# Tuning an antibody Fv against Streptomyces SsgA

SsgA is a Streptomyces sporulation and cell division protein. The site explored here combined a loop running from V10 to Y15, strands bearing W69, I73, F80, S82 and T89, and the loop residues R74 and D87.

Target sequence, possibly a single domain: MTCRTLVRLVQDQEYPQATTDLRYDSAEPFSVGLEFNVGSDRSVEWTFGRELLVSGLRRLSGFGDVQIWPSRIRGAELVFISLHSGDSTDLVAAPAIVIKAFLERTLAVVPLGEETRYLDMQSATARLLNET

Starting Fv: VH: QVQLQQSDAELVKPGASVKISCKASGYTSTRRIMHWAKQKPEQGLEWIGYINLNDGNTKYNEKFKGKATLTADKSSSTAYMQLNSLTSEDSAVYFCKRSNRDHWGQGTTLTVSS VL: DIQMTQSPASLSVSVGETVTITCRASENIDFEVAWYQQKQGKSPQLLVYAVMARADGVPSRFSGSGSGTQYSLKINSLQSEDFGSYYCQHWGSDSRTFGGGTRLEIK

Co-folded model of the target and the binder:
């Protein structure tokens, strides 16, 4: 499942719009994908926990490489996503309504707390049984 | 990984000019803003201005227009700040800095003394 | 330009205490607030950016908050290595204004 939208990148003194894909695959039910600058050679892709994005709609969430928090600026509800890699940090501002709509669609496919039902049970069984 | 190396401390007479350098090293930076700040002993930080290392565009704090001139050498990834008509009020530590990333230069101490 | 009024100017506290440093902007600002720590004789180091996001390696005892014209840095359970000077900064597109600083001294 892919949802394409525009977000604002916070880059030094500029806030350019970037075409961004939000992705969810029920085969990886705990994770969401985020790709910035889709269709360019500067495209950047991130994968992080779906629950982190859910909690980030309500409060500052995450430690380390990904931090997500809500903000209201001039009456507009936004979600900020901070993405740290090495000595580089990307800061993204997305409309909260777009993030909420995306998450609702993912929850309609795989509800919170039911993610393990969508995992490949053969792989889990093989590891548990040590079939060597 | 980016490093900012500033030129050595300067001792100059009132009325002179000085040019402080800040060399960025590390991976390629295509659109990089270099900020400059002033800190007098036991005082706070003052923003001087910035320069875009790629096109030479500048912005200045009004308090420093006419005092500071920012230039850059794109080929060497080096920013320069010239301070003119020096007085004892210009005695300070001057820092160059990358934007929101914690990439400060080590500081250049300027002493203006008669 | 936007002015940042920082308080207190100095503070003497014991290890383990909680400290709050505040900055008031001269007009509403959106999210472009950063906090720095500076040890004597060293360059400033980023603690918090975009109001509340912590810089890499910054302990969770440091937290930023605020909106509109009022912004704060809170230090829970103060450690001996936390002494030094603290500065807030507005980092808007054409304006970068520092607060006056707070000298934090450990009793």
């Amino acid at each position: 499942m892919t949802c394409r939208t525009l977000v604002r990148l916070v880059q030094d003194q500029e806030y350019p719009q970037a075409t961004t894909d939000l992705r969810y695959d029920s085969a990886e039910p705990f994770s969401v994908g985020l790709e910035f600058n889709v269709g360019s050679d500067r495209s950047v892709e991130w994968t992080f926990g779906r629950e982190l994005l859910v909690s980030g709609l309500r409060r500052l969430s995450g430690f380390g490489d990904v931090q997500i928090w809500p903000s209201r600026i001039r009456g507009a509800e936004l979600v900020f996503i901070s993405l740290h890699s090495g000595d580089s940090t990307d800061l993204v501002a997305a409309p909260a309504i777009v993030i909420k709509a995306f998450l609702e669609r993912t929850l309609a496919v795989v509800p919170l707390g039911e993610e393990t039902r969508y995992l490949d049970m053969q792989s889990a069984t093989a590891r548990l049984l040590n079939e060597t | 990984q980016v490093q900012l190396q500033q030129s050595d401390a300067e001792l100059v007479k009132p009325g002179a000019s000085v040019k402080i350098s800040c060399k960025a090293s590390g991976y390629t930076s295509t659109r990089r803003i270099m900020h400059w700040a002033k800190q007098k002993p036991e005082q706070g930080l003052e923003w001087i201005g910035y320069i875009n290392l790629n096109d030479g565009n500048t912005k200045y704090n009004e308090k420093f227009k006419g005092k500071a001139t920012l230039t850059a050498d794109k080929s060497s990834s080096t920013a320069y700040m010239q301070l003119n008509s020096l007085t004892s009020e210009d005695s300070a530590v001057y820092f160059c800095k990358r934007s929101n990333r914690d990439h400060w230069g080590q500081g250049t101490t300027l002493t203006v003394s008669s | 330009d936007i002015q940042m009024t920082q308080s207190p100017a100095s503070l003497s506290v014991s290890v383990g205490e909680t400290v709050t440093i505040t900055c008031r902007a001269s007009e509403n600002i959106d999210f472009e607030v950063a906090w720095y720590q500076q040890k004597q004789g060293k360059s400033p180091q980023l603690l918090v950016y975009a109001v509340m996001a912590r810089a890499d390696g910054v302990p969770s005892r440091f937290s930023g908050s605020g909106s509109g014209t009022q912004y704060s840095l809170k230090i829970n359970s103060l450690q001996s290595e936390d002494f030094g000077s603290y500065y807030c900064q507005h980092w808007g597109s054409d304006s970068r204004t520092f607060g006056g600083g707070t000298r934090l001294e450990i009793k």

Every structure and binding effect below came from computation, not experiment. Antibody residues carry HC (heavy chain) or LC (light chain) and are numbered sequentially along each chain; unlabelled residues belong to SsgA. Each mutant was built on, and compared with, the baseline, meaning the best design up to that point.

## Around Q13, S82 and T89

The first mutant was HC Y50S + HC N100F. The tyrosine had rested against Q13, while the asparagine had no consistent partner. The pair was predicted to bind better and became the baseline. HC S50 only grazed Q13, HC F100 brushed V10 and L91, and LC R96 gained a salt bridge to D12. Less bulk beside Q13 may have let the loop settle differently, though neither mutation was tested alone.

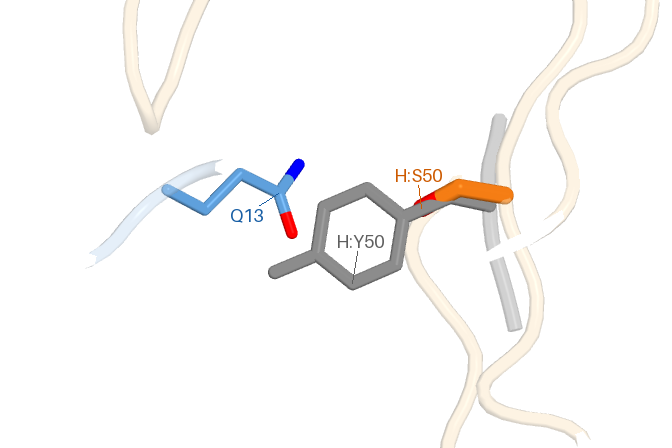
HC Y50S beside Q13, with the old side chain in gray, the new one in orange and target residues in blue. Each close-up shows one of several predicted models, with close polar atoms joined by dashes; the discussion ignores those that don't recur across predictions.

LC Y49E replaced a framework tyrosine that hydrogen-bonded to S82. Predicted binding was far weaker, and no reliable complex emerged. Glutamate can accept hydrogen bonds, but it is shorter and charged, so it probably could not substitute for the ring and its hydroxyl.

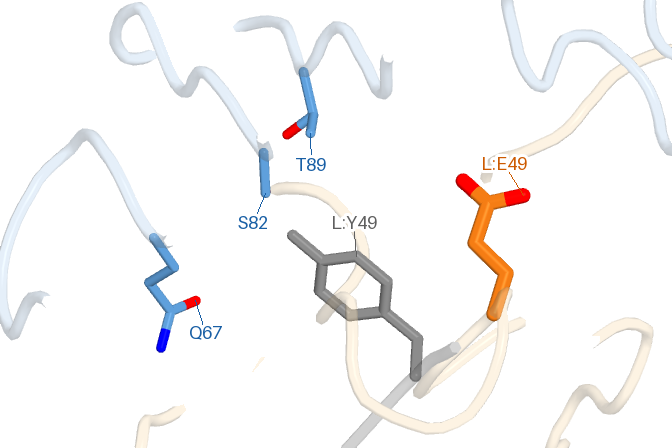
LC Y49E with Q67, S82 and T89.

Next came HC G26P + HC S50I + HC R101K. The glycine and serine had lightly touched D87 and Q13, respectively, while the arginine lay against T89 and hydrogen-bonded to its backbone. This mutant ranked far lower, with an uncertain binding mode. Lysine keeps the charge but lacks arginine's broad hydrogen-bonding head; a stiffer backbone or a branched side chain near Q13 could equally have been responsible.

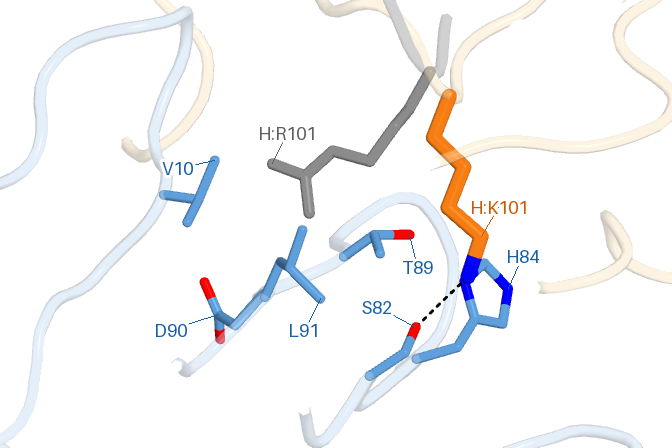
HC R101K with V10, S82, H84, T89, D90 and L91.

## The light chain at V10, Y15 and R74

LC E32 hydrogen-bonded to Y15, and LC E32I swapped it for a hydrocarbon side chain. Predicted affinity fell steeply, and the Fv could not be placed with confidence. Isoleucine offers nothing to a tyrosine hydroxyl, which suggests that this spot needed a polar partner.

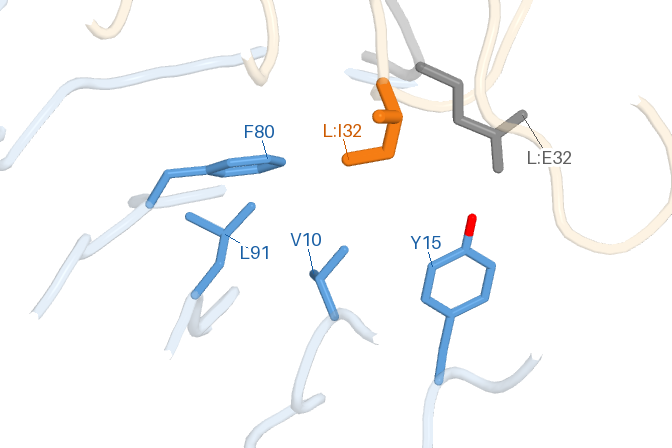
LC E32I with V10, Y15, F80 and L91.

LC W91S shrank a tryptophan that sat against V10. It was predicted to be strongly deleterious and gave no trustworthy pose. Serine presumably left bare the hydrophobic surface that the indole had covered.

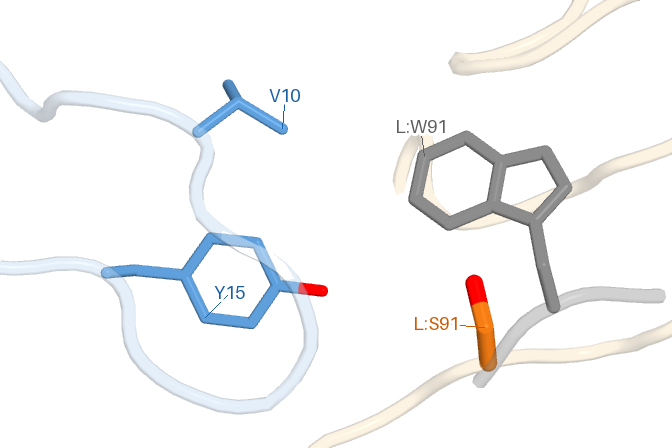
LC W91S with V10 and Y15.

LC D30N altered an aspartate that touched I73 and formed a salt bridge with R74. The mutant was predicted to bind much worse, again without a dependable structure. Because asparagine is nearly the same shape, the missing negative charge was the likeliest cause.

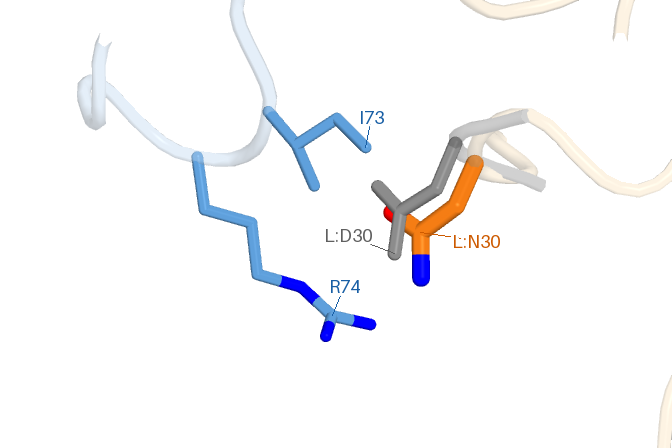
LC D30N with I73 and R74.

## The CDR1 loops and the W69 surface

In HC G26D + HC R31F, the glycine had skimmed D87 and the arginine had leaned on Q11. The combination was predicted to be neutral, so the baseline stayed. HC D26 brought a like charge near D87, HC F31 found no lasting contact, and HC V2 lost its contact with D87. These unfavorable-looking changes cost little, perhaps because this edge could rearrange.

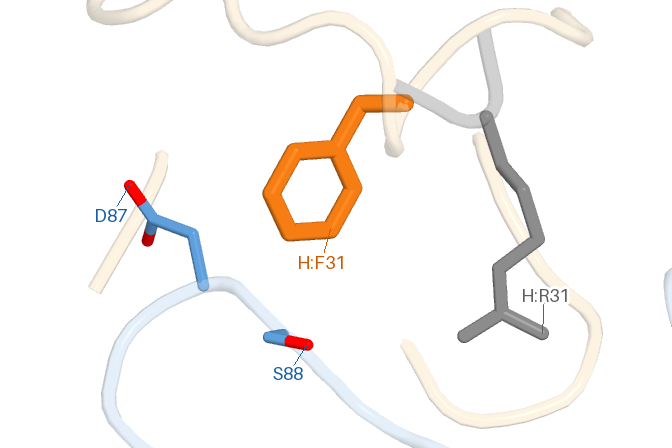
HC R31F with D87 and S88, the old binder laid onto the new pose.

LC V33L lengthened a residue with no persistent target contact. It ranked higher and was carried forward. The leucine made no steady contact either, but HC T28 and HC S29 gained hydrogen bonds to D87. A change in internal packing may have shifted the Fv, although the contacts did not reveal how.

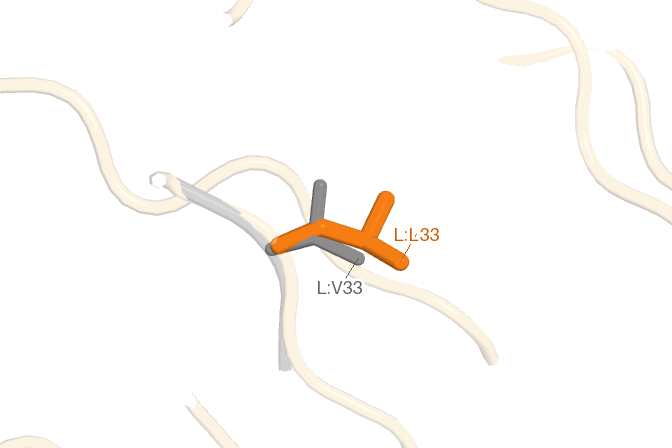
LC V33L, with no target residue close enough to be drawn.

HC S50Y + LC A50G + LC A53Y restored the original heavy-chain tyrosine and changed two alanines that lay against W69. By now, HC S50 was hydrogen-bonding to Q13. Predicted binding was much weaker, with no convincing arrangement of the complex. Glycine removed a methyl group from the W69 surface, and either tyrosine might have crowded its surroundings, but their effects could not be separated.

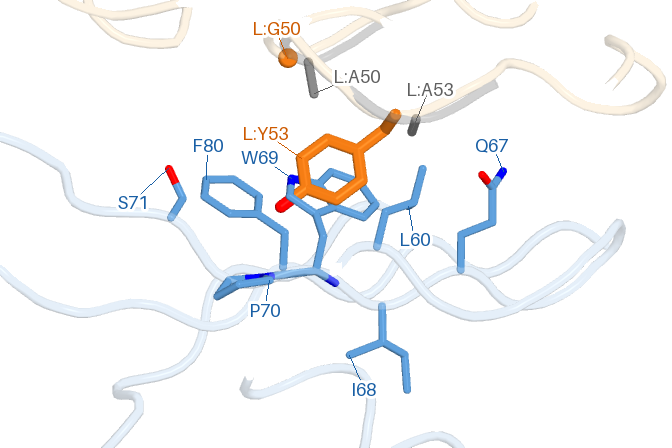
LC A53Y and LC A50G, laid onto the earlier design's pose, with L60, Q67, I68, W69, P70, S71 and F80.

HC I33L rearranged the branching of a side chain that contacted D12. Predicted affinity fell. The leucine reached both D12 and Q13, but hydrogen bonds from HC H35 to D12 and from HC S50 to Q13 disappeared, as did the contact between HC K59 and Q13. Its shape apparently displaced the loop from its polar partners.

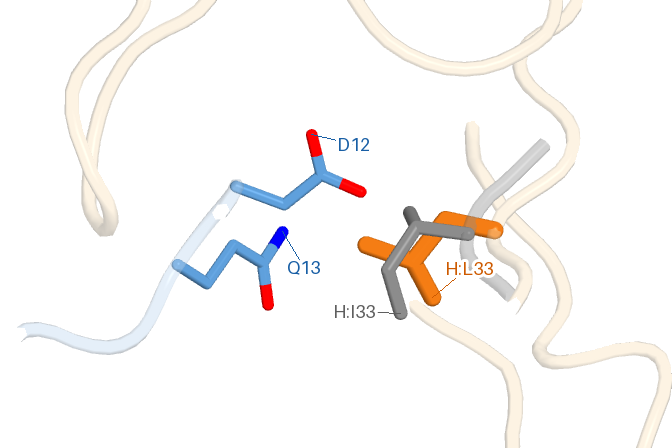
HC I33L with D12 and Q13.

HC R31L + LC A53Q changed an arginine then hydrogen-bonded to the T89 backbone, along with one of the alanines on W69. The mutant ranked far lower, and its pose was unreliable. HC R31 had been replaced earlier without a net penalty, whereas both mutants that enlarged LC A53 fared badly. That hinted at limited room beside W69, though LC A53 was never mutated alone.

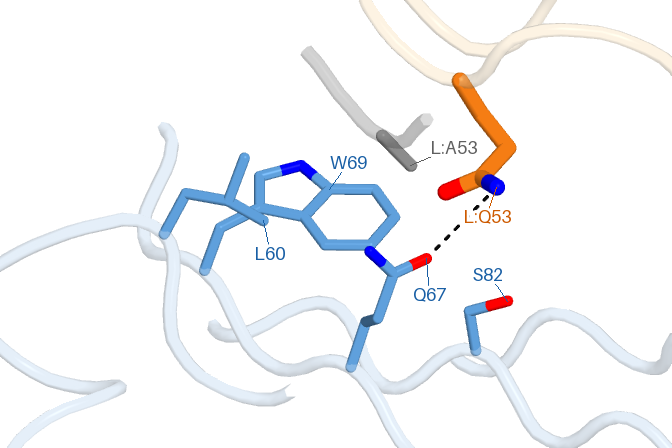
LC A53Q with L60, Q67, W69 and S82.

## Around D12, F80 and D87

HC N54D + HC S99L + LC R96Q combined two positions lacking stable target contacts with an arginine that held D12 through a salt bridge and a backbone hydrogen bond. Predicted affinity rose, making this the new baseline. HC L99 now packed against D12, HC F100 against V10 and HC H35 against Q13. LC Q96 only grazed Q13, HC D54 stayed unengaged, and HC R101 lost contacts with S82 and T89. Closer packing around the loop may have outweighed the lost salt bridge, but no single mutation could be credited.

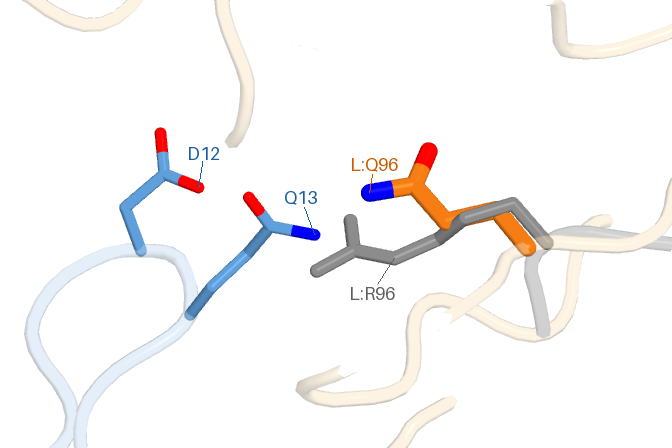
LC R96Q with D12 and Q13.

LC F31L + LC D56S replaced a phenylalanine nestled among V10, Y15, I73, F80 and L91, and an aspartate at the fringe of G64 and H84. The pair was predicted to bind worse. LC L31 retained only V10 and F80, and LC S56 had no steady partner. Some contacts appeared along Q11 to Q13, while two hydrogen bonds to D87 were lost. Most plausibly, leucine underfilled the hydrophobic patch, though the second mutation may have contributed.

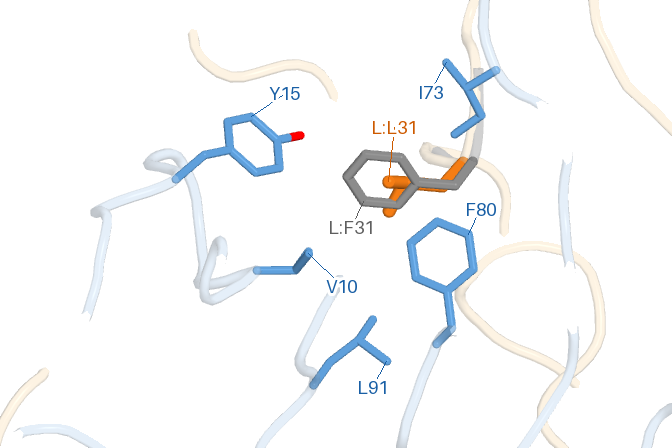
LC F31L with V10, Y15, I73, F80 and L91.

HC Y27L changed a tyrosine that made only glancing contact with D87. It was predicted to be beneficial and was kept. The leucine had no regular target contact, and HC S29 lost its hydrogen bonds to D87. HC R31, however, gained a hydrogen bond to the D12 backbone, while HC I33 and HC K59 picked up Q13 as HC H35 released it. The benefit was probably indirect, through a repositioned CDR-H1.

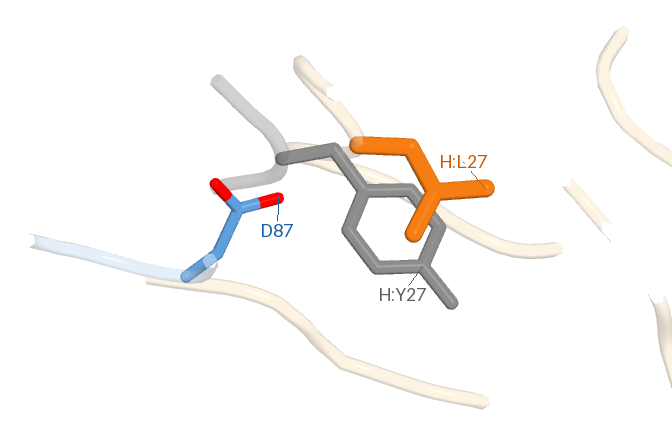
HC Y27L with D87.

## What the SsgA surface asked for

The best design carried HC Y27L + HC Y50S + HC N54D + HC S99L + HC N100F + LC V33L + LC R96Q. It was predicted to bind far better than the starting Fv, with a confidently modelled interface.

Final Fv: VH: QVQLQQSDAELVKPGASVKISCKASGLTSTRRIMHWAKQKPEQGLEWIGSINLDDGNTKYNEKFKGKATLTADKSSSTAYMQLNSLTSEDSAVYFCKRLFRDHWGQGTTLTVSS VL: DIQMTQSPASLSVSVGETVTITCRASENIDFELAWYQQKQGKSPQLLVYAVMARADGVPSRFSGSGSGTQYSLKINSLQSEDFGSYYCQHWGSDSQTFGGGTRLEIK

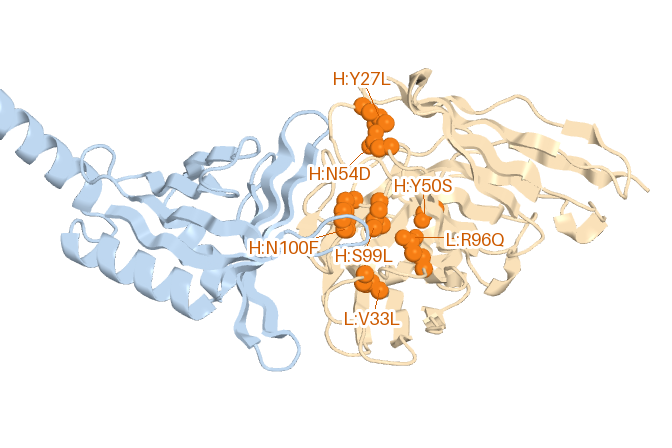
The whole final complex, with SsgA in pale blue, the Fv in pale orange and side chains that differ from the start as orange spheres.

The predictions favored preserving the light chain's anchors: an acid at LC 30 for R74, a hydrogen-bond acceptor at LC 32 for Y15, tyrosine at LC 49 for S82, and tryptophan at LC 91 over V10. Less directly, they supported phenylalanine at LC 31 for the patch around F80, and alanines at LC 50 and LC 53 beside W69.

On the heavy chain, they favored isoleucine at HC 33 and a close fit around the V10 to Q13 stretch. The best design achieved this with a small polar residue at HC 50, histidine at HC 35, and hydrophobic side chains at HC 99 and HC 100, while retaining HC R101 near D87 and S88. Leucines at HC 27 and LC 33 were preferred despite making no steady contact.

The changes to avoid, by these predictions, were neutralizing the partner of R74, removing the hydrogen bonds to Y15 or S82, shrinking the aromatics over V10 and, more tentatively, adding bulk against W69.